The target was a hemerythrin-like domain-containing protein from Gammaproteobacteria.

Target sequence: MMLLINPDDPRYRLDVKSMDETHLEFIELVNKLGSAHRDEFRILFEDLVEHTKAHFNAENELMHESGFPAIREHMGEHERILGDLNRMEMRVSLGNTLIPRAYVKDSLPGWLELHAQTMDSALTAHLKSRIQHTIQIDT

Starting antibody Fv, numbered sequentially along each chain: VH: QVQLVQSGAEVKKPGASVKVSCKASGYTFTDHPIHWVRQAPGQGLEWMGRIVGKDGDTKYAPRLQDRVTMTRDTSTSTVYMELSSLRSEDTAVYYCARIFLLPDSYWGQGTTVTVSS VL: DVVMTQSPLSLPVTLGQPASISCKSSQSRFKYSLMSFLNWFQQRPGQSPRRLIYELSDRDSGVPDRFSGSGSGTDFTLKISRVEAEDVGVYYCMQSLFFPFTFGQGTRLEIK

Predicted complex (target, then binder):
């Protein structure tokens, strides 16, 4: 069975525990979907949608709490992907997995790679800078 | 040194409102959110909400969202928590705190609010 | 809301002995672990709370290394390897993933 996303790829390691843990859980769900039989696919896809909503809510909170400058752009990307996921979930609920399978196989891995290396990397750099700045002021 | 200094104790009647202040010093006020946590006598801690210093964004605990308002004044480095329609169960010590996303936490000294008829 | 359940609620300990406090999260509608969003707070008698541990196992500055946090899934533990007199107080776990953020009921640590 071929992994759609390598969970050990260092490009997904951003050194913020909460984000790295959430990304790993996303990767595991995508890989399971890549090899899922029809009945398993529906259940796992619902899990992916629920996971992604929770992940994005947690990242949105980190952006708010840290005063992340590019929060509107980052949240906008979250809303775009959730829109795609909701449309795919509707197709799955009607028994059509053809397009959702293509989406999982052909779109999600590339999206996560780019999102992690760009938008999430910028967020983690900001979070680390906030921690460093606070230590200097507080001491 | 980082300090969060809160306004003094309040005694209120049911139905009134209370506004507690929390003045921050020793750091750049806009860099950190301030959270509010309360503790009823002999009870545990309850998170009430938080306000982001930079843009004033707020998040409130759903149980309180109809009655709580948090604001900030960046010119005085002060946050305010206002709780309306007070009930006897709102009797508590109210803390402001800087507690998430940082390696250290800082808490105000607490403000006792007593609601009695 | 996510319920955080601590045990024991009262923990008498002999000076110099270890202490262990359990914190369990309720099931949520989300399937994620709270591990990186699990925090521990200490409140000494008559004082404001302070954070001891954030992100499951990372100590705040100035927190002695006799305090350690661990856990997985829904089960989390704070350990004190050797209790000192200054450790008397109430300890709270707290999750910071789901709104509203929620604390456990507290564990009162006392010296026998």
């Amino acid at each position: 069975m071929m992994l759609l996303i390598n969970p050990d790829d260092p490009r997904y390691r951003l050194d913020v525990k909460s984000m790295d843990e959430t990304h790993l859980e996303f990767i595991e769900l995508v890989n399971k979907l890549g090899s899922a039989h029809r009945d398993e696919f529906r259940i796992l896809f619902e899990d992916l949608v629920e996971h992604t909503k929770a992940h994005f809510n947690a990242e949105n909170e980190l952006m708010h709490e840290s005063g992340f400058p590019a929060i509107r752009e980052h949240m906008g990307e979250h809303e775009r992907i959730l829109g795609d996921l909701n449309r795919m979930e509707m197709r799955v609920s009607l028994g059509n997995t053809l397009i959702p399978r293509a989406y999982v196989k052909d779109s999600l891995p590339g999206w996560l790679e780019l999102h992690a290396q760009t938008m999430d990397s910028a967020l983690t750099a900001h979070l680390k800078s906030r921690i460093q700045h606070t230590i200097q002021i507080d001491t | 040194q980082v300090q969060l200094v809160q306004s003094g104790a309040e005694v209120k009647k049911p139905g009134a409102s209370v506004k507690v202040s929390c003045k921050a010093s020793g750091y750049t006020f806009t860099d950190h959110p301030i959270h509010w946590v309360r503790q009823a006598p002999g009870q545990g801690l309850e998170w009430m909400g938080r306000i982001v210093g930079k843009d004033g964004d707020t998040k409130y605990a759903p149980r309180l969202q109809d009655r709580v308002t948090m604001t900030r004044d960046t010119s005085t480095s002060t946050v305010y928590m206002e709780l309306s329609s007070l009930r006897s169960e709102d009797t508590a010590v109210y803390y402001c705190a800087r507690i998430f996303l940082l390696p250290d936490s800082y808490w105000g000294q607490g403000t006792t609010v007593t609601v009695s008829s | 809301d996510v319920v955080m359940t601590q045990s024991p609620l009262s923990l008498p300990v002999t000076l110099g002995q270890p202490a262990s406090i359990s914190c369990k999260s309720s099931q949520s509608r989300f399937k994620y672990s709270l591990m990186s969003f699990l925090n521990w707070f200490q409140q000494r008698p008559g004082q404001s709370p302070r954070r001891l541990i954030y992100e499951l196992s990372d100590r705040d500055s100035g927190v002695p290394d006799r305090f350690s946090g661990s856990g997985s899934g829904t089960d989390f533990t704070l350990k004190i390897s050797r209790v000192e007199a200054e450790d008397v107080g109430v300890y709270y776990c707290m999750q910071s993933l789901f709104f509203p953020f929620t604390f456990g009921q507290g564990t009162r640590l006392e010296i026998k």

All structures and changes in binding described here were predicted by a computer model, and none was measured in the lab.

## Round 1: L:F99I

The replacement L:F99I lay in CDR-L3 of the light chain (L: and H: mark the antibody's light and heavy chains, while target residues have no prefix). The original phenylalanine rested against E61.

The modelled interface was about as good as before, so the starting design remained the baseline. Isoleucine made no steady target contact, while H:F100 gained packing on E65 and L:L97 on H55. The ring's contact seemed either minor or easily compensated.

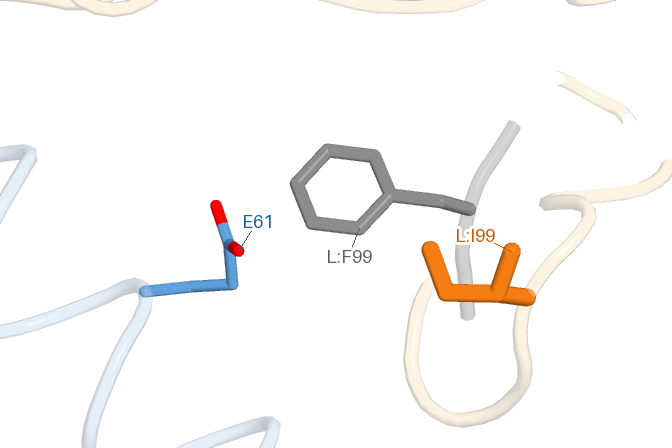
L:F99I beside E61, with the old side chain in gray, the new one in orange and the target in blue. Throughout, dashed lines are the polar contacts of just the one model drawn; the text follows the consensus of the predictions, so the two can differ.

## Round 2: H:D57L

In CDR-H2, H:D57L exchanged an aspartate that lay against H64 for a nonpolar side chain.

By the model, binding was about equally likely, and the baseline was kept. Leucine only grazed H64, which suggested that neither the charge nor close packing mattered much here.

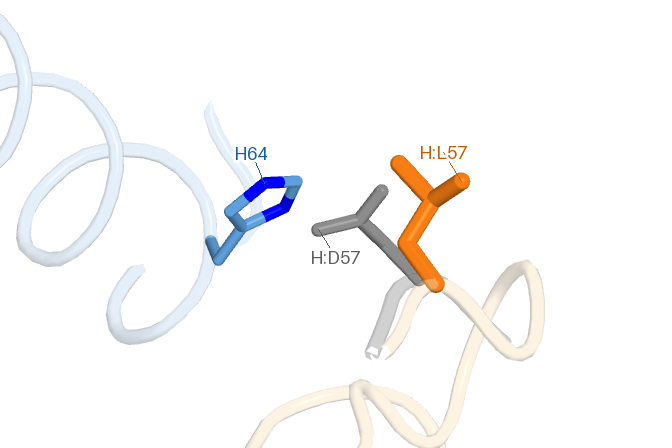
H:D57L near H64, with the old binder superimposed on the new pose.

## Round 3: L:Y32R

L:Y32R put an arginine into CDR-L1, where the tyrosine had packed against E25 and H51.

The modelled interface improved greatly, and this variant became the baseline. Arginine formed salt bridges with E21 and E28, lay along E21, L24 and E25, and hydrogen-bonded to E25 through its backbone. The backbone of L:K31 also bonded to E25, although L:S36 lost its hydrogen bonding to E21. Charge complementarity was the likely reason for the gain: E21, E25 and E28 lined one face of a helix, an acidic strip well suited to a long, positive side chain.

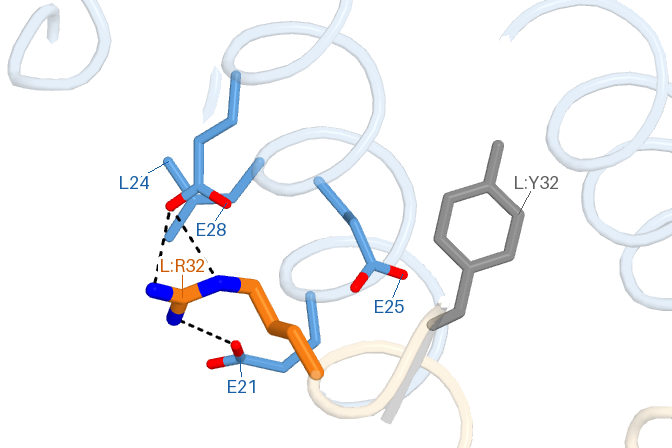
L:Y32R with E21, L24, E25 and E28, the old binder overlaid on the new pose.

## Round 4: H:P103S

The CDR-H3 proline altered by H:P103S sat against I131 in the new baseline.

Predicted binding hardly moved, and the proline stayed. Serine made only a glancing contact with T134, so the loop apparently did not depend on proline's rigidity or its packing.

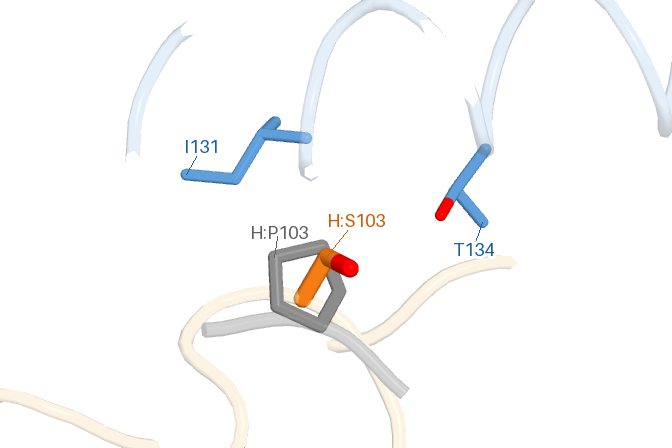
H:P103S alongside I131 and T134.

## Round 5: H:L101F

H:L101F enlarged a CDR-H3 leucine that only brushed L62 and E65.

The model rated the variant level with the baseline, and it was not carried forward. Phenylalanine did reach a nonpolar patch made of V16, L62, L127 and I131. Covering such a patch is often favorable, and the contacts did not explain why it brought no benefit.

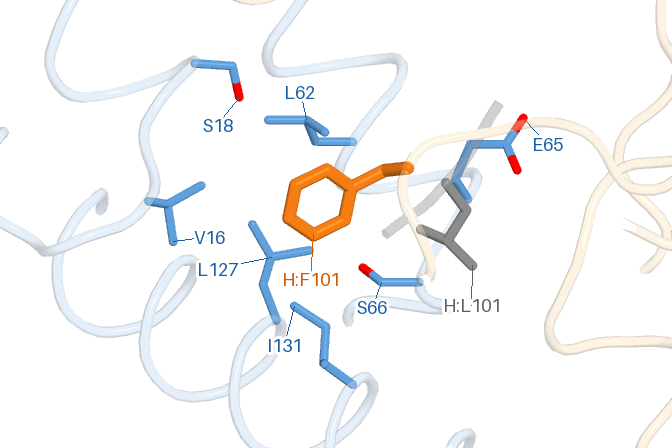
H:L101F among target residues including V16, L62, E65, L127 and I131.

## Round 6: L:D58S

In CDR-L2, L:D58S removed an aspartate that formed a salt bridge with K17.

The modelled interface held steady, leaving the baseline as it was. Serine had no lasting contact with the target, but L:S36 now packed against K17 and L:E55 against S18. The bridge may have been worth little, as is common when charged groups can interact with water instead.

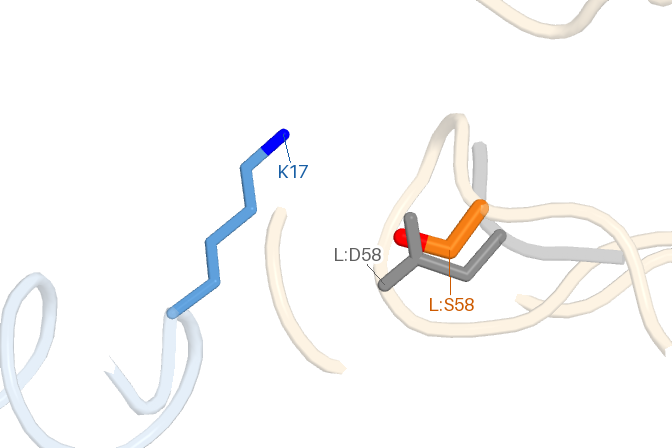
L:D58S next to K17.

## Round 7: L:F30Y and L:S36D

This round combined L:F30Y and L:S36D in CDR-L1. The phenylalanine had touched E25, D47, E50 and H51, and the serine had sat against S18 and E21.

The modelled interface deteriorated sharply, and neither replacement was kept. Tyrosine packed against E50 and H51 and hydrogen-bonded to the backbone of D47 and H51. Aspartate contacted K17, S18 and E21, bringing its negative charge close to that of E21. Nearby, L:R32 lost its backbone bond to E25, and L:S33 and L:F37 came away from T22. Repulsion from E21 was a plausible cause, but the tyrosine could also have shifted the loop, and the pairing left their effects unseparated.

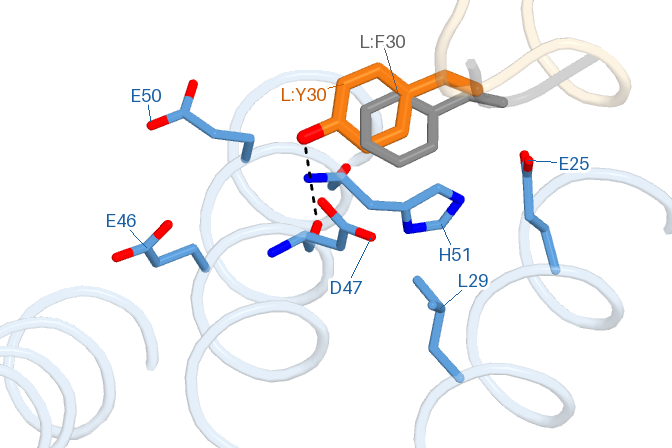
L:F30Y with E25, L29, E46, D47, E50 and H51.

## Round 8: L:D58N

L:D58N swapped the aspartate paired with K17 for its neutral amide counterpart.

The variant was about as likely to bind, by the model, so aspartate remained. Asparagine scarcely reached K17, and L:S36 and L:E55 gained the same packing as in round 6. Together, the serine and asparagine variants suggested that this salt bridge was dispensable.

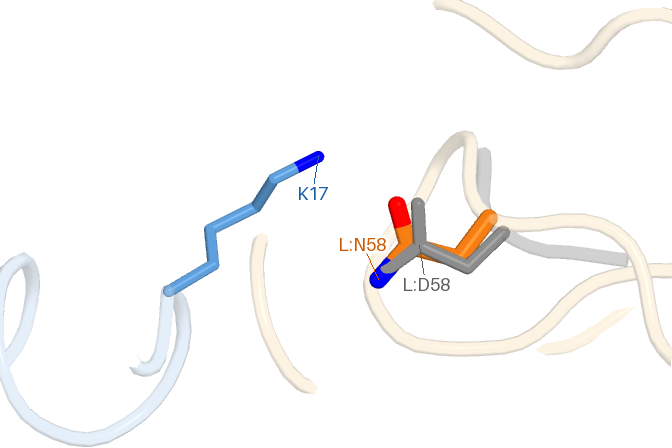
L:D58N beside K17.

## Round 9: L:L97F

In CDR-L3, L:L97F placed an aromatic ring where a leucine had rested on A54.

By the model, this design was more likely to bind, and it became the baseline. Phenylalanine kept the A54 contact and extended to T22, H55 and A58. The small side chains of A54 and A58 probably left room that a broad, flat ring filled better than leucine.

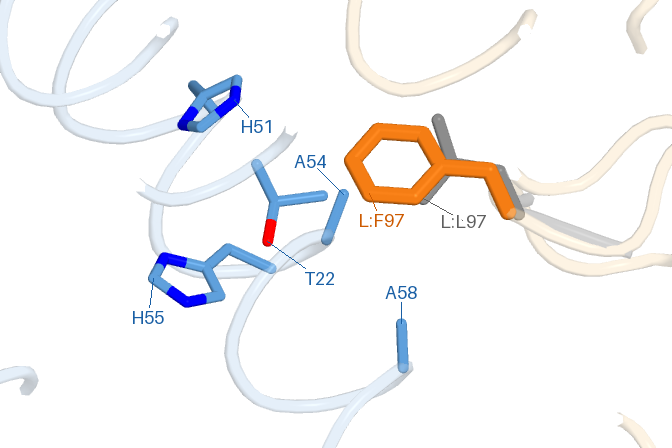
L:L97F amid T22, H51, A54, H55 and A58.

## Round 10: H:I99N and L:M35K

H:I99N in CDR-H3 was paired with L:M35K in CDR-L1. The isoleucine had only skimmed E65, and the methionine had made no consistent target contact.

The modelled interface improved, and both replacements entered the baseline. The new residues themselves made little contact, with asparagine grazing E65 and lysine grazing E21. However, the backbones of H:F100 and H:L101 gained hydrogen bonds to E65, and H:L102 traded packing on I131 for L62. Hydrogen bonds from H:H32 to R130 and from H:K59 to N57 were lost.

Asparagine may have let CDR-H3 settle around E65, and lysine may have added attraction to the acidic helix. Neither was tested alone, so the credit belonged to the pair.

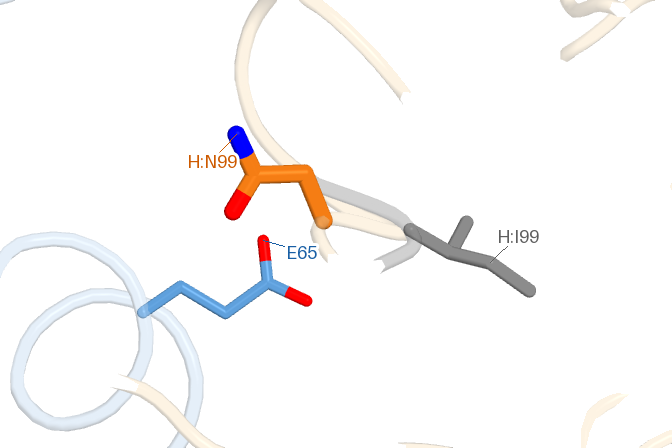
H:I99N near E65.

## Round 11: L:F30L

L:F30L took the aromatic ring from a CDR-L1 position that lay against D47, E50 and H51.

Little changed in predicted binding, and the baseline kept its phenylalanine. Leucine still touched E50 and H51 and also reached E25 and L29, while L:S33 lost its hydrogen bond to H51. A smaller nonpolar side chain appeared to serve about as well.

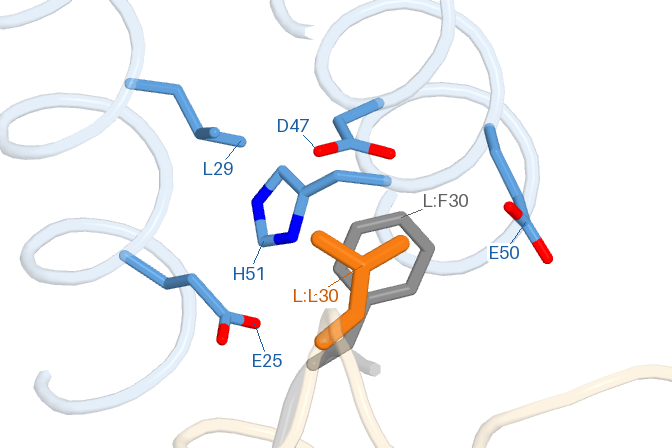
L:F30L with E25, L29, D47, E50 and H51.

## Round 12: L:Y54L

The framework replacement L:Y54L changed a tyrosine in faint contact with I131.

The modelled interface neither improved nor deteriorated appreciably, and the baseline stood. Leucine had no steady target partner. Elsewhere, H:K59 gained a salt bridge with E61 and a hydrogen bond to N57, while H:L101 and H:L102 lost their packing on L62. These shifts may have offset one another.

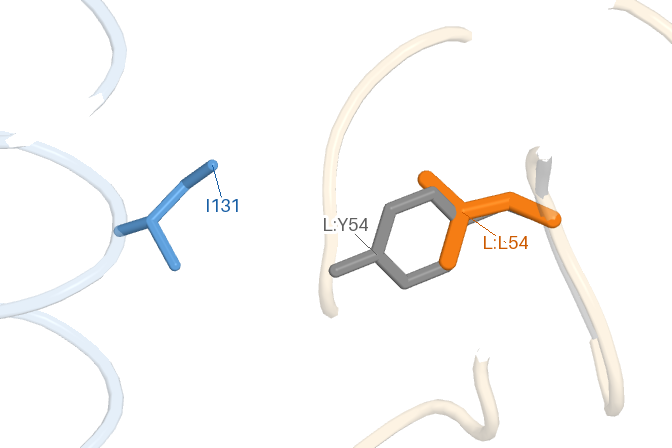
L:Y54L near I131.

## Round 13: L:K31N and L:F98M

L:K31N in CDR-L1 came together with L:F98M in CDR-L3. The lysine had bonded to E25 through its backbone, and the phenylalanine had leaned on A54.

Binding looked about equally likely to the model, and the pair was set aside. Asparagine preserved the backbone bond and methionine the A54 contact. The tolerance made chemical sense, since a backbone bond needs no particular side chain and methionine can supply similar nonpolar packing.

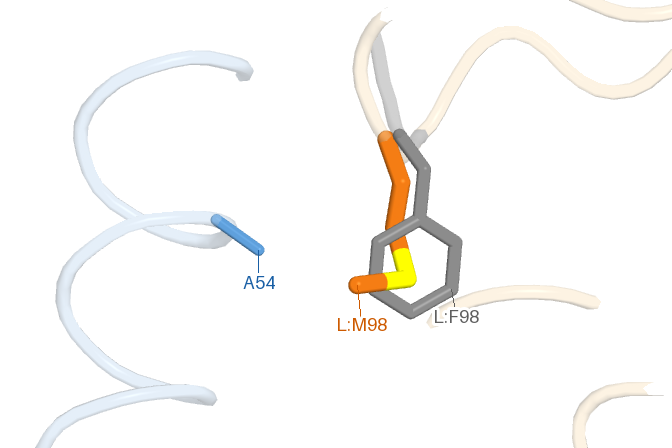
L:F98M beside A54.

## Round 14: L:S36A

L:S36A removed the hydroxyl from the CDR-L1 serine that sat against K17, S18 and E21.

The prediction was essentially unchanged, so serine was retained. Alanine touched the same residues, suggesting that a small, neutral side chain was enough. This fitted the idea of charge repulsion in round 7 without proving it.

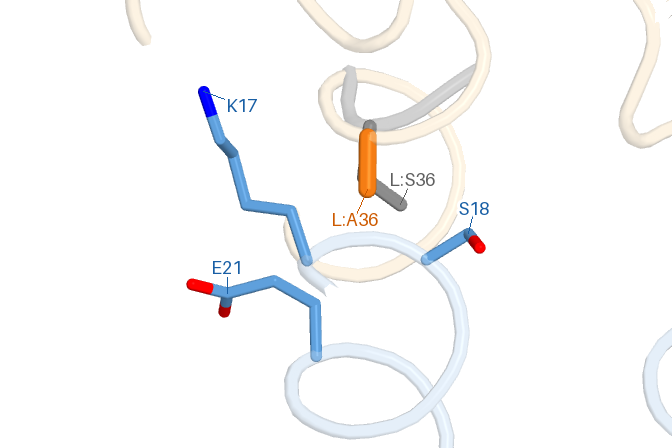
L:S36A with K17, S18 and E21.

## Round 15: H:V52I

In CDR-H2, H:V52I lengthened a valine that packed against H64.

The modelled interface came out much the same, and valine stayed in the baseline. Isoleucine also rested on H64, and its extra carbon apparently found nothing new to cover.

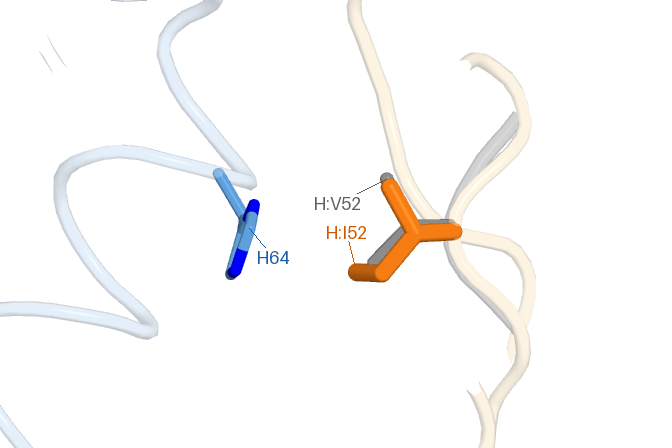
H:V52I next to H64.

## Round 16: H:H35R

H:H35R introduced arginine at a CDR-H1 position where histidine had lightly touched E65.

By the model, the variant was no more or less likely to bind, and it was not adopted. Arginine formed salt bridges with E61 and E65, but L:F98 lost its packing on A54 and L:F99 on E61. Those losses, or the cost of stripping water from the charges, may have cancelled the benefit.

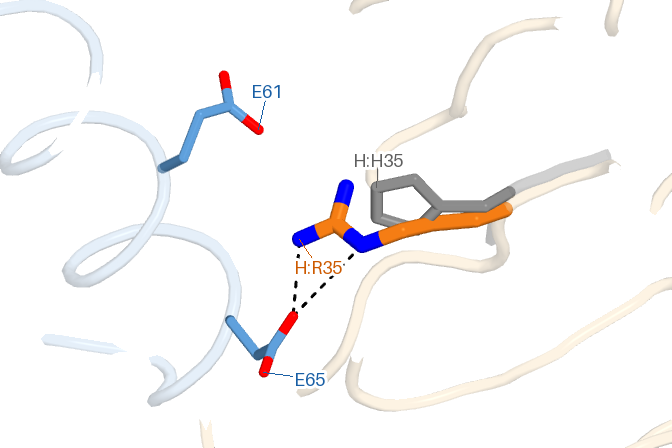
H:H35R with E61 and E65.

## The best design and what the predictions favored

The best design was the baseline set in round 10, carrying L:Y32R, L:L97F, H:I99N and L:M35K. By the model, it was far more likely to bind than the start, and its interface was predicted with confidence.

Final sequence: VH: QVQLVQSGAEVKKPGASVKVSCKASGYTFTDHPIHWVRQAPGQGLEWMGRIVGKDGDTKYAPRLQDRVTMTRDTSTSTVYMELSSLRSEDTAVYYCARNFLLPDSYWGQGTTVTVSS VL: DVVMTQSPLSLPVTLGQPASISCKSSQSRFKRSLKSFLNWFQQRPGQSPRRLIYELSDRDSGVPDRFSGSGSGTDFTLKISRVEAEDVGVYYCMQSFFFPFTFGQGTRLEIK

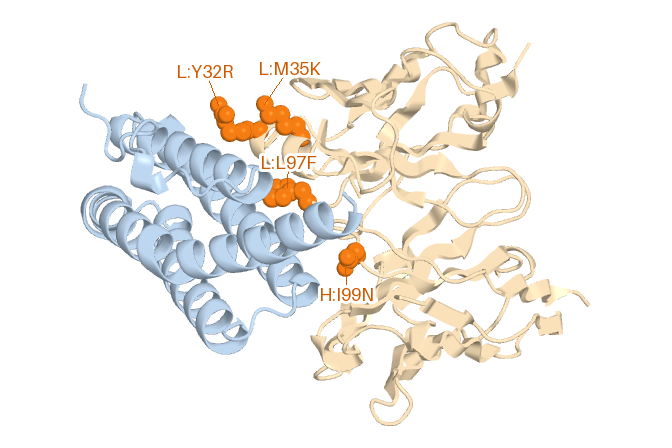
The whole final complex, with the target in pale blue, the binder in pale orange and the side chains that differ from the start as orange spheres.

Above all, the predictions favored a long, positive side chain facing the target's acidic helix, where L:R32 bridged E21 and E28 while the surrounding CDR-L1 backbone bonded to E25. They also favored an aromatic ring, L:F97, over T22, A54, H55 and A58. On the heavy-chain side, the backbone from H:F100 to H:L102 held E65, in a design that had benefited jointly from polar H:N99 and positive L:K35.

The supporting positions were more forgiving. Other nonpolar side chains could stand in for L:F30 and H:V52, alanine for L:S36, and neutral polar residues for L:D58. H:R50 paired with E61 in both the starting and final designs but was never varied. Added contacts alone did not ensure a predicted gain, as H:L101F and H:H35R showed.

The change to avoid was L:F30Y combined with L:S36D. Although the responsible replacement remained uncertain, the predictions favored keeping a nonpolar residue against E50 and H51, and a small, uncharged one beside S18 and E21.